# Side-chain replacements in a minibinder against NATD1

The target is protein NATD1 from Blattodea.

Target sequence: MLRCSARLLMKGVPNTNAADRGGLTKALSTKTFVVKHDDVNHMFYIELDNDVAFIQYDKFNNILDYNETQVPPAFQRRGIAQILAKAAFDHVVKNDLKMKVTCPYLQKYLEEHALPEYTSRIVE

Starting binder sequence: QERISVEEAERIIEEAFKGAVSPIFMAATLYMLRRHPGTISLREFERLMRRLREAARRQREAAAQ

Computed backbone of the complex, before any changes:
């Protein structure tokens, strides 16, 4: 019934979280998609190795016209377009903007996710 | 009716806007162009060119701030 004290064994061990985070970072970078917003060039995008998935918009005062959604074929069917759509629509809500949704994919997304905070900000 | 080859359109865009717009915006624009197999209408090409000119202007204005 004797137990070795863990206190003495832990003094010489560096913080393994940094080494494990290296492995976790690799796994996250292969399965986690980060949406960036380029407010100068009017796009939401995810970098995919040598490619880009994006939503493009035109801006007129406080109205954003979401007119183009593109996901490279090799990256389709992984929820990337849904991630981009949520980021784009949440941006309009967060910043008290209005929007036109002229992209067919995004129109379909809204039919399936008809949140009042999104739909109340659509202008035709 | 009037059309331009995608290869020629790509060359024009790269020569005119390389360094004037962000690399990500350039990649997105070229991806949109390359959806057209072989040729693109001049109207669609002019739409892409207008978007590039507007983006380049916004980039210059942002750099001047």
């Amino acid at each position: 019934m004797l137990r070795c004290s863990a206190r003495l064994l832990m003094k010489g061990v560096p913080n393994t979280n940094a080494a494990d985070r290296g492995g976790l970072t690799k796994a996250l970078s292969t399965k986690t998609f980060v949406v960036k917003h380029d407010d100068v060039n009017h796009m939401f995008y995810i970098e995919l190795d040598n490619d880009v998935a994006f939503i493009q918009y035109d801006k007129f005062n406080n109205i954003l016209d979401y007119n183009e959604t593109q996901v490279p074929p090799a990256f389709q069917r992984r929820g990337i377009a849904q991630i981009l759509a949520k980021a784009a629509f949440d941006h309009v809500v967060k910043n008290d903007l209005k929007m036109k949704v002229t992209c067919p994919y995004l129109q379909k997304y809204l039919e399936e996710h008809a949140l009042p905070e999104y739909t109340s900000r659509i202008v035709e | 009716q009037e059309r331009i080859s995608v290869e020629e359109a790509e060359r024009i865009i790269e020569e005119a806007f390389k360094g004037a717009v962000s690399p990500i915006f350039m990649a997105a624009t070229l991806y949109m162009l390359r959806r057209h197999p072989g040729t693109i209408s001049l109207r669609e090409f002019e739409r892409l060119m207008r978007r590039l000119r507007e983006a380049a202007r916004r980039q210059r204005e942002a750099a001047a701030q």

All structures and binding effects described here, however plausible, are computed rather than measured.

## Alanine 62 to isoleucine

Binder Ala62, in helix 3, rests against target Val40. In a word, the predicted effect of isoleucine here is neutral, and the starting design remains the parent.

Ile62 meets the same valine, so the extra hydrophobic bulk seems to add little. Elsewhere, binder Arg51 shifts its hydrogen bond from target Gln56 to Asn67.

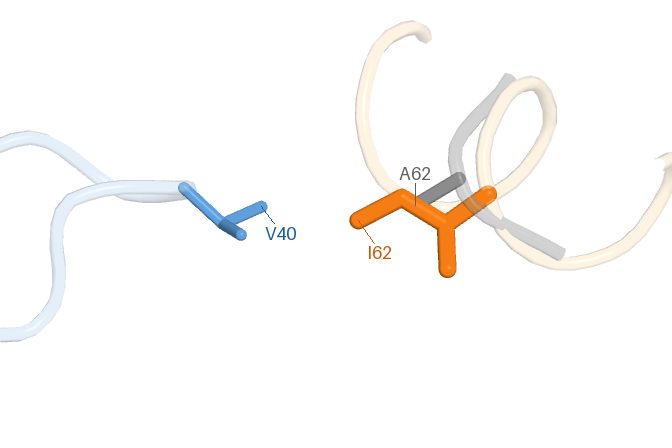
Alanine 62 to isoleucine beside target Val40, with the parent overlaid on the mutant's pose, the old side chain gray, the new one orange and target residues blue. Throughout, dashed lines are the polar contacts of just the one model drawn; only those that persist from model to model count as bonds in the text.

## Alanine 28 to glycine

Binder Ala28, in helix 2, contacts the target strand residues Met43 and Phe54. The binder bearing glycine is predicted to perform like the parent, which is retained.

Gly28 only grazes target Val52 and Phe54. New contacts elsewhere may offset the lost methyl group: binder Arg47 pairs with target Glu68, while binder Met32 and Arg58 reach target Gln70 and Asn41, respectively.

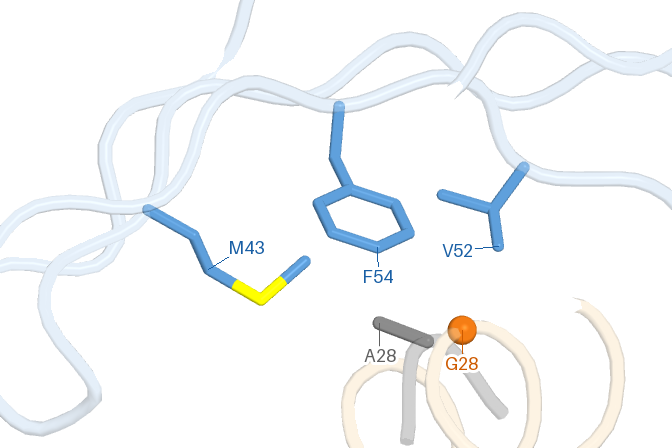
Alanine 28 to glycine, with target Met43, Val52 and Phe54.

## Alanine 62 to serine

This replacement adds a hydroxyl where binder Ala62 meets target Val40. Swapping in serine is expected to leave an equally good binder, and the parent is unchanged.

Ser62 keeps that contact. Since alanine, isoleucine and serine fare alike, this position probably contributes little.

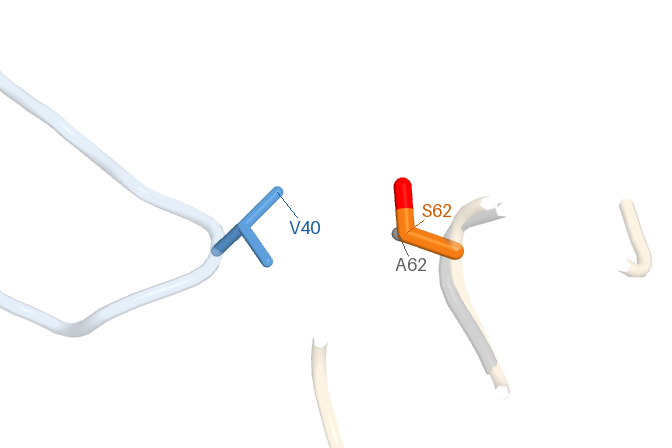
Alanine 62 to serine beside target Val40, with the parent overlaid on the mutant's pose.

## Alanine 27 to lysine

Binder Ala27, in helix 2, makes only glancing contact with target Val52. The lysine mutant's predicted binding far exceeds the parent's, and it becomes the new parent.

Lys27 forms a salt bridge with target Glu47 and lies against Val52, while binder Met32 gains contact with target Gln70. Lysine probably suits this site because its hydrocarbon stem can cover the valine while its charged tip reaches the carboxylate.

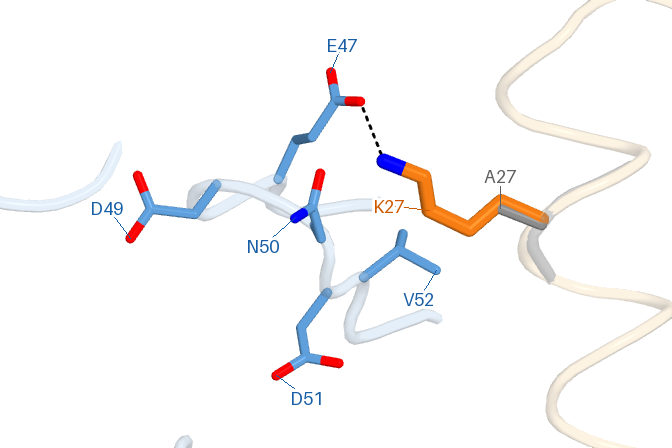
Alanine 27 to lysine near target Glu47, Asp51 and Val52, with the earlier binder overlaid on the mutant's pose.

## Lysine 27 to phenylalanine and glutamate 44 to valine

Binder Lys27 engages target Glu47 and Val52, whereas binder Glu44, in helix 3, has no consistent target partner. In short, the prediction for phenylalanine and valine at these positions is far worse, and neither is kept.

The mutant cannot be placed reliably on the target. Phenylalanine cannot form lysine's salt bridge, which is a plausible cause, but its effect cannot be separated from that of binder Val44.

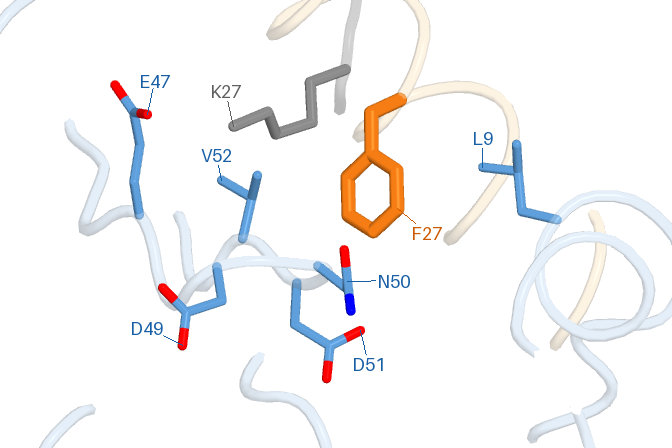
Lysine 27 to phenylalanine, with target residues including Glu47, Asp51 and Val52.

## Alanine 55 to leucine

Binder Ala55, in helix 3, lightly brushes Asn41 in a target loop. The binder bearing leucine is predicted to underperform the parent by a wide margin and is set aside.

No dependable bound arrangement emerges. One possibility is that leucine is too bulky for the space between the helix and this loop.

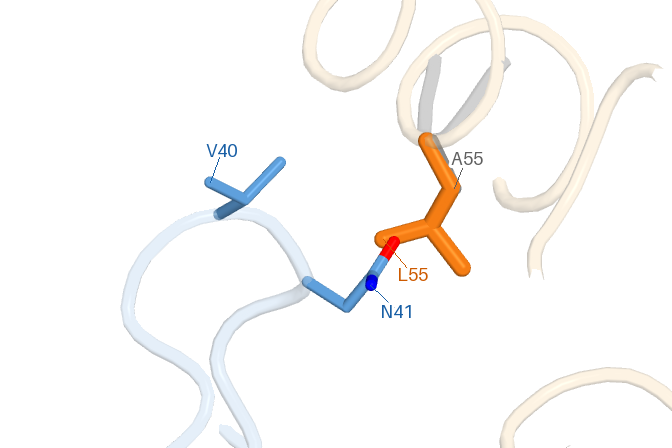
Alanine 55 to leucine near target Val40 and Asn41, with the mutant overlaid on the parent's pose.

## Isoleucine 24 to phenylalanine and alanine 62 to valine

Binder Ile24, in helix 2, nestles among target Met43, Tyr45, Glu47 and Val52, while binder Ala62 now only skims target Val40. Swapping in phenylalanine and valine is expected to leave a much weaker binder, so the parent stands.

The modelled complex is too uncertain to interpret. Because position 62 tolerates isoleucine and serine in the starting design, crowding by the rigid ring at position 24 is the likelier cause, although no mutant isolates it.

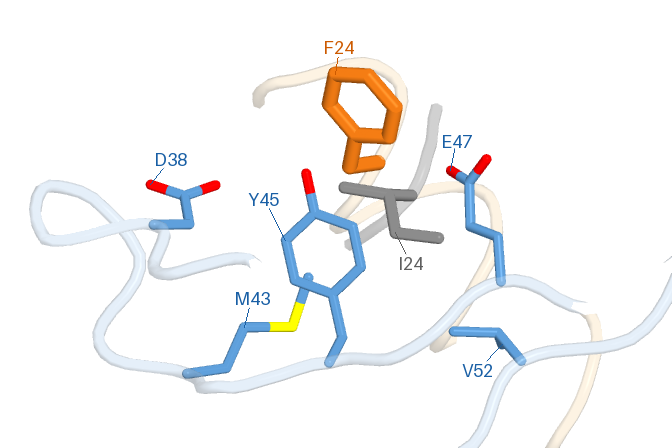
Isoleucine 24 to phenylalanine, with target Asp38, Met43, Tyr45, Glu47 and Val52.

## Methionine 32 to tyrosine

Binder Met32, in helix 2, lies across target Phe54, Glu68 and Gln70. The tyrosine mutant's computed binding falls below the parent's, and methionine stays.

Tyr32 touches target Arg3 and Glu68 but gives up Phe54 and Gln70. Binder Arg51 still contacts target Gln56, though without its hydrogen bond. Flexible methionine probably follows this strand surface better than a flat ring can.

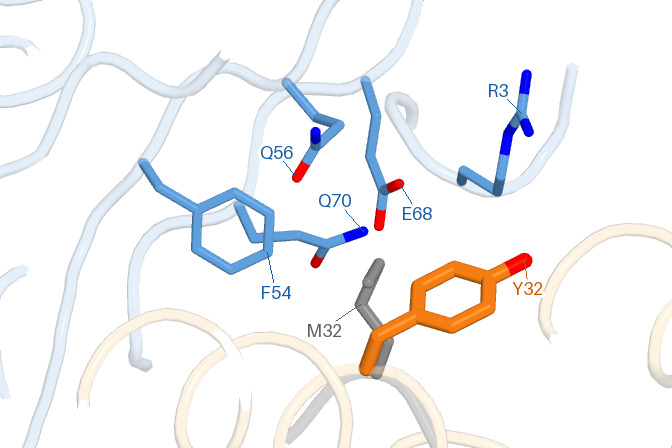
Methionine 32 to tyrosine, with target Arg3, Phe54, Gln56, Glu68 and Gln70.

## Arginine 35 to glutamate

Binder Arg35, in helix 2, leans on target Gln70. In a word, the prediction for glutamate here is worse, and arginine is retained.

Glu35 finds no lasting partner. Binder Ser22 and Arg51 also lose their hydrogen bonds to target Asn41 and Gln56, and binder Ile24 parts from target Val52. Reversing the charge near an acidic target surface may unsettle the whole interface.

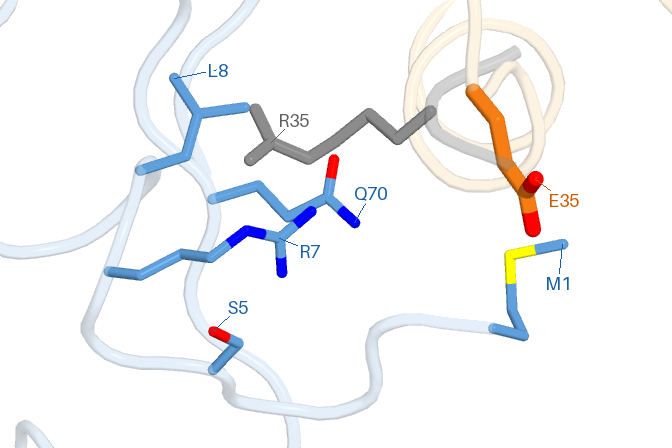
Arginine 35 to glutamate, with target Met1, Ser5, Arg7, Leu8 and Gln70.

## Phenylalanine 25 to valine

Binder Phe25, in helix 2, sits against target Asn41. Swapping in valine is predicted to weaken binding, and the replacement is dropped.

Val25 still reaches that asparagine, but binder Ala28 loses contact with target Met43. The shorter, β-branched side chain probably fills the space less well, and it is also less favorable in a helix.

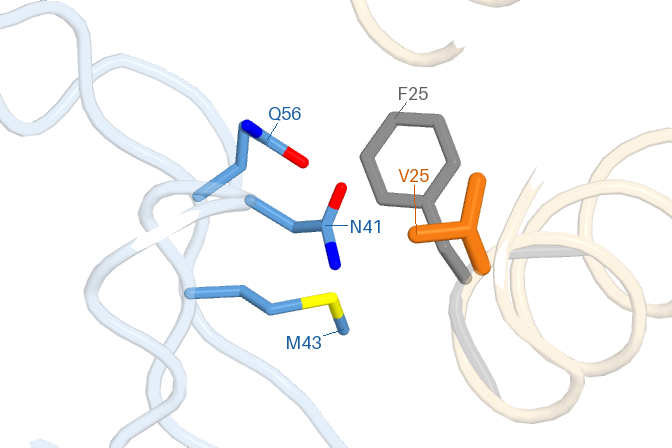
Phenylalanine 25 to valine, with target Asn41, Met43 and Gln56.

## Phenylalanine 25 to tryptophan and glutamine 59 to proline

Binder Phe25 contacts target Asn41, and binder Gln59, in helix 3, just reaches target Val40 and Asn41. With tryptophan and proline in their places, predicted binding falls far short of the parent's, and both are discarded.

The binder's position on the target is unresolved. Proline may disrupt helix 3, and tryptophan may be too large for its site. Either or both could be responsible.

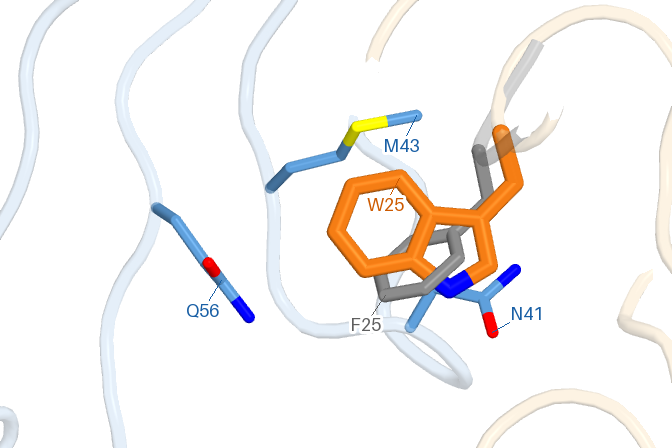
Phenylalanine 25 to tryptophan, with target Asn41, Met43 and Gln56.

## Lysine 27 to histidine

Binder Lys27 pairs with target Glu47 and covers Val52. Put briefly, histidine is predicted to be worse, so lysine remains.

His27 keeps the valine contact and forms a hydrogen bond with target Asp51, but the salt bridge is gone. The hydrogen bond from binder Arg51 to target Gln56 also gives way to simple contact. Histidine is shorter and mostly uncharged at neutral pH, which suggests that position 27 benefits from reach and positive charge.

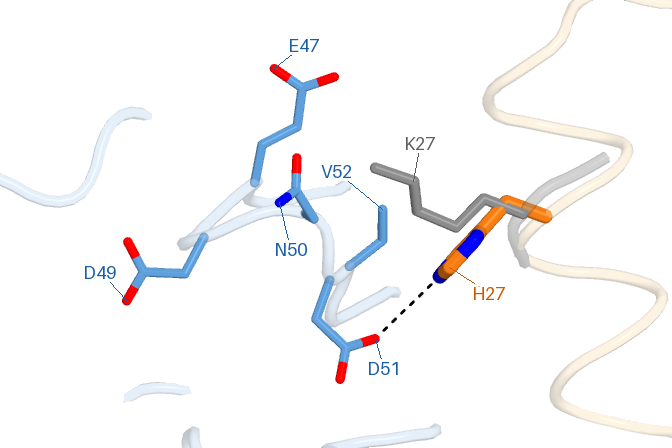
Lysine 27 to histidine, with target residues including Glu47, Asp51 and Val52.

## Arginine 51 to lysine

Binder Arg51, in helix 3, makes a hydrogen bond to target Gln56 and a salt bridge with Asp58. The binder bearing lysine is predicted to outperform the parent and takes its place.

Lys51 only loosely approaches target Gln56, Asp58 and Asn67, while binder Phe25 gains contact with target Met43. The local contacts do not explain the improvement, though a slimmer cation might let the binder settle better elsewhere.

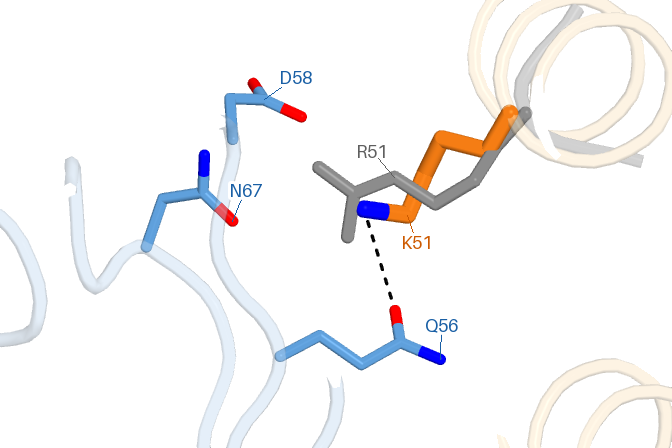
Arginine 51 to lysine, with target Gln56, Asp58 and Asn67.

## Alanine 28 to glutamate and alanine 62 to serine

Binder Ala28 fits against target Met43 and Phe54, and binder Ala62 against target Val40. Swapping in glutamate and serine is expected to leave a far weaker binder, and the parent is kept.

No trustworthy model of the complex results. Serine 62 alone is neutral in the starting design, which points to glutamate 28. That site accepts alanine or glycine, and probably cannot accommodate a larger, charged group against hydrophobic residues.

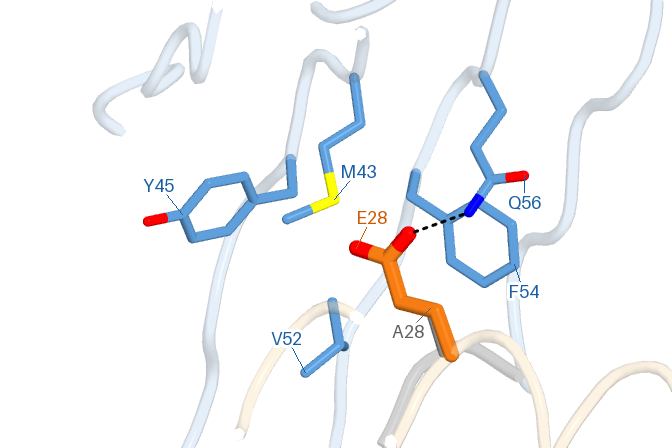
Alanine 28 to glutamate, with target Met43, Tyr45, Val52, Phe54 and Gln56.

## Isoleucine 24 to leucine and tyrosine 31 to lysine

In helix 2, binder Ile24 contacts target Met43, Tyr45, Glu47 and Val52, and binder Tyr31 rests on target Gln70 and Pro72. With leucine and lysine in their places, predicted binding far surpasses the parent's, and both are carried forward.

Leu24 retains all of isoleucine's partners except target Glu47. Binder Lys31 forms a salt bridge with target Asp51, lies along Val52 and Phe54, and makes a backbone hydrogen bond to Gln70. Binder Phe25 and Met32 both reach target Gln56, although binder Met32 and Ala62 leave target Gln70 and Val40, respectively. The new charge pair is an attractive explanation, but leucine may also fit better, and neither replacement is tested alone.

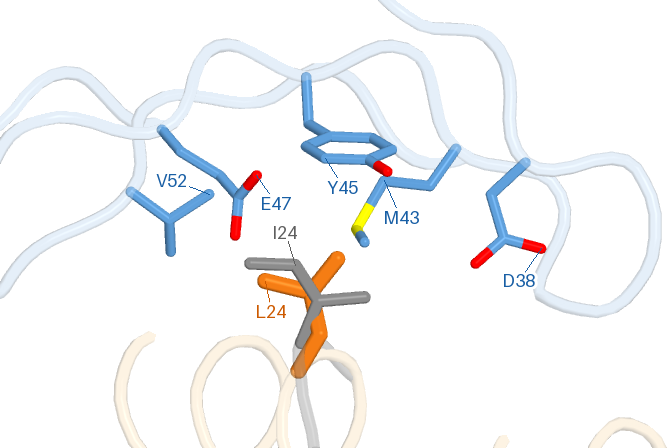
Isoleucine 24 to leucine, with target Asp38, Met43, Tyr45, Glu47 and Val52.

## Phenylalanine 25 to tyrosine and methionine 32 to glutamate

In helix 2, binder Phe25 now touches target Asn41, Met43 and Gln56, and binder Met32 spans target Phe54, Gln56 and Glu68. For the mutant carrying tyrosine and glutamate, computed binding lags far behind the parent's, and neither replacement is kept.

The model gives no reliable picture of the new contacts. Glutamate would put a negative charge beside target Glu68 and the hydrophobic Phe54, while tyrosine's hydroxyl might crowd its site. Either could account for the loss, and their effects cannot be separated.

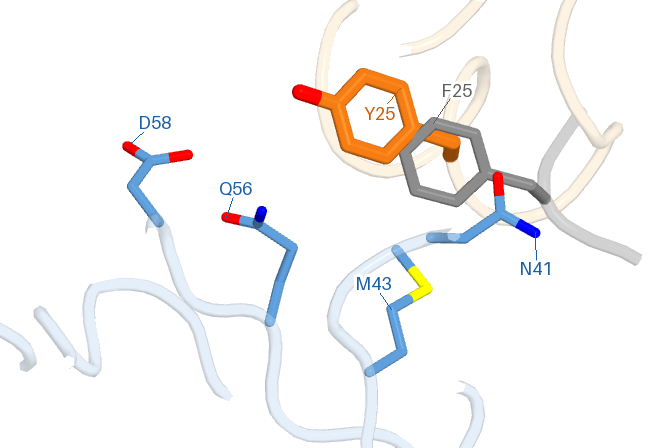
Phenylalanine 25 to tyrosine, with target Asn41, Met43, Gln56 and Asp58.

## Leucine 24, lysine 27, lysine 31 and lysine 51 together

The best design combines isoleucine 24 to leucine, alanine 27 to lysine, tyrosine 31 to lysine and arginine 51 to lysine. It is predicted to bind far better than the starting design, and its interface is modelled with confidence.

Final binder sequence: QERISVEEAERIIEEAFKGAVSPLFMKATLKMLRRHPGTISLREFERLMRKLREAARRQREAAAQ

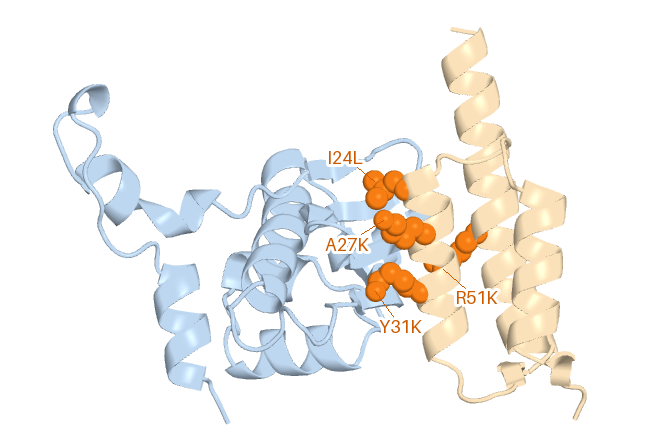
The whole final complex, with the target pale blue, the binder pale orange and side chains that differ from the start as orange spheres.

The predictions favor a binder whose helix 2 lays closely fitting hydrophobic side chains across target Met43, Tyr45, Val52 and Phe54. In the binder, this means leucine at 24, phenylalanine at 25, a small residue at 28 and flexible methionine at 32.

Around that patch, they favor long, positively charged side chains. In the final model, binder Lys31 pairs with target Asp51, and binder Arg35 and Arg47 with target Glu68. Binder Lys51 now pairs with target Asp58 and forms hydrogen bonds with Gln56 and Asn67. Lysine is also the preferred residue tried at binder position 27, although the final model shows its contact with target Val52 without the earlier salt bridge. Binder Ser22 and Arg58 hold a target loop through hydrogen bonds to Asn41 and the Val40 backbone, respectively, while binder position 62 appears permissive.

The predictions disfavor leucine at binder position 55, valine at 25, histidine at 27, tyrosine at 32 and glutamate at 35. With less certainty, because the evidence comes from paired replacements, they also argue against phenylalanine at 24 or 27, tryptophan or tyrosine at 25, glutamate at 28 or 32, and proline in helix 3.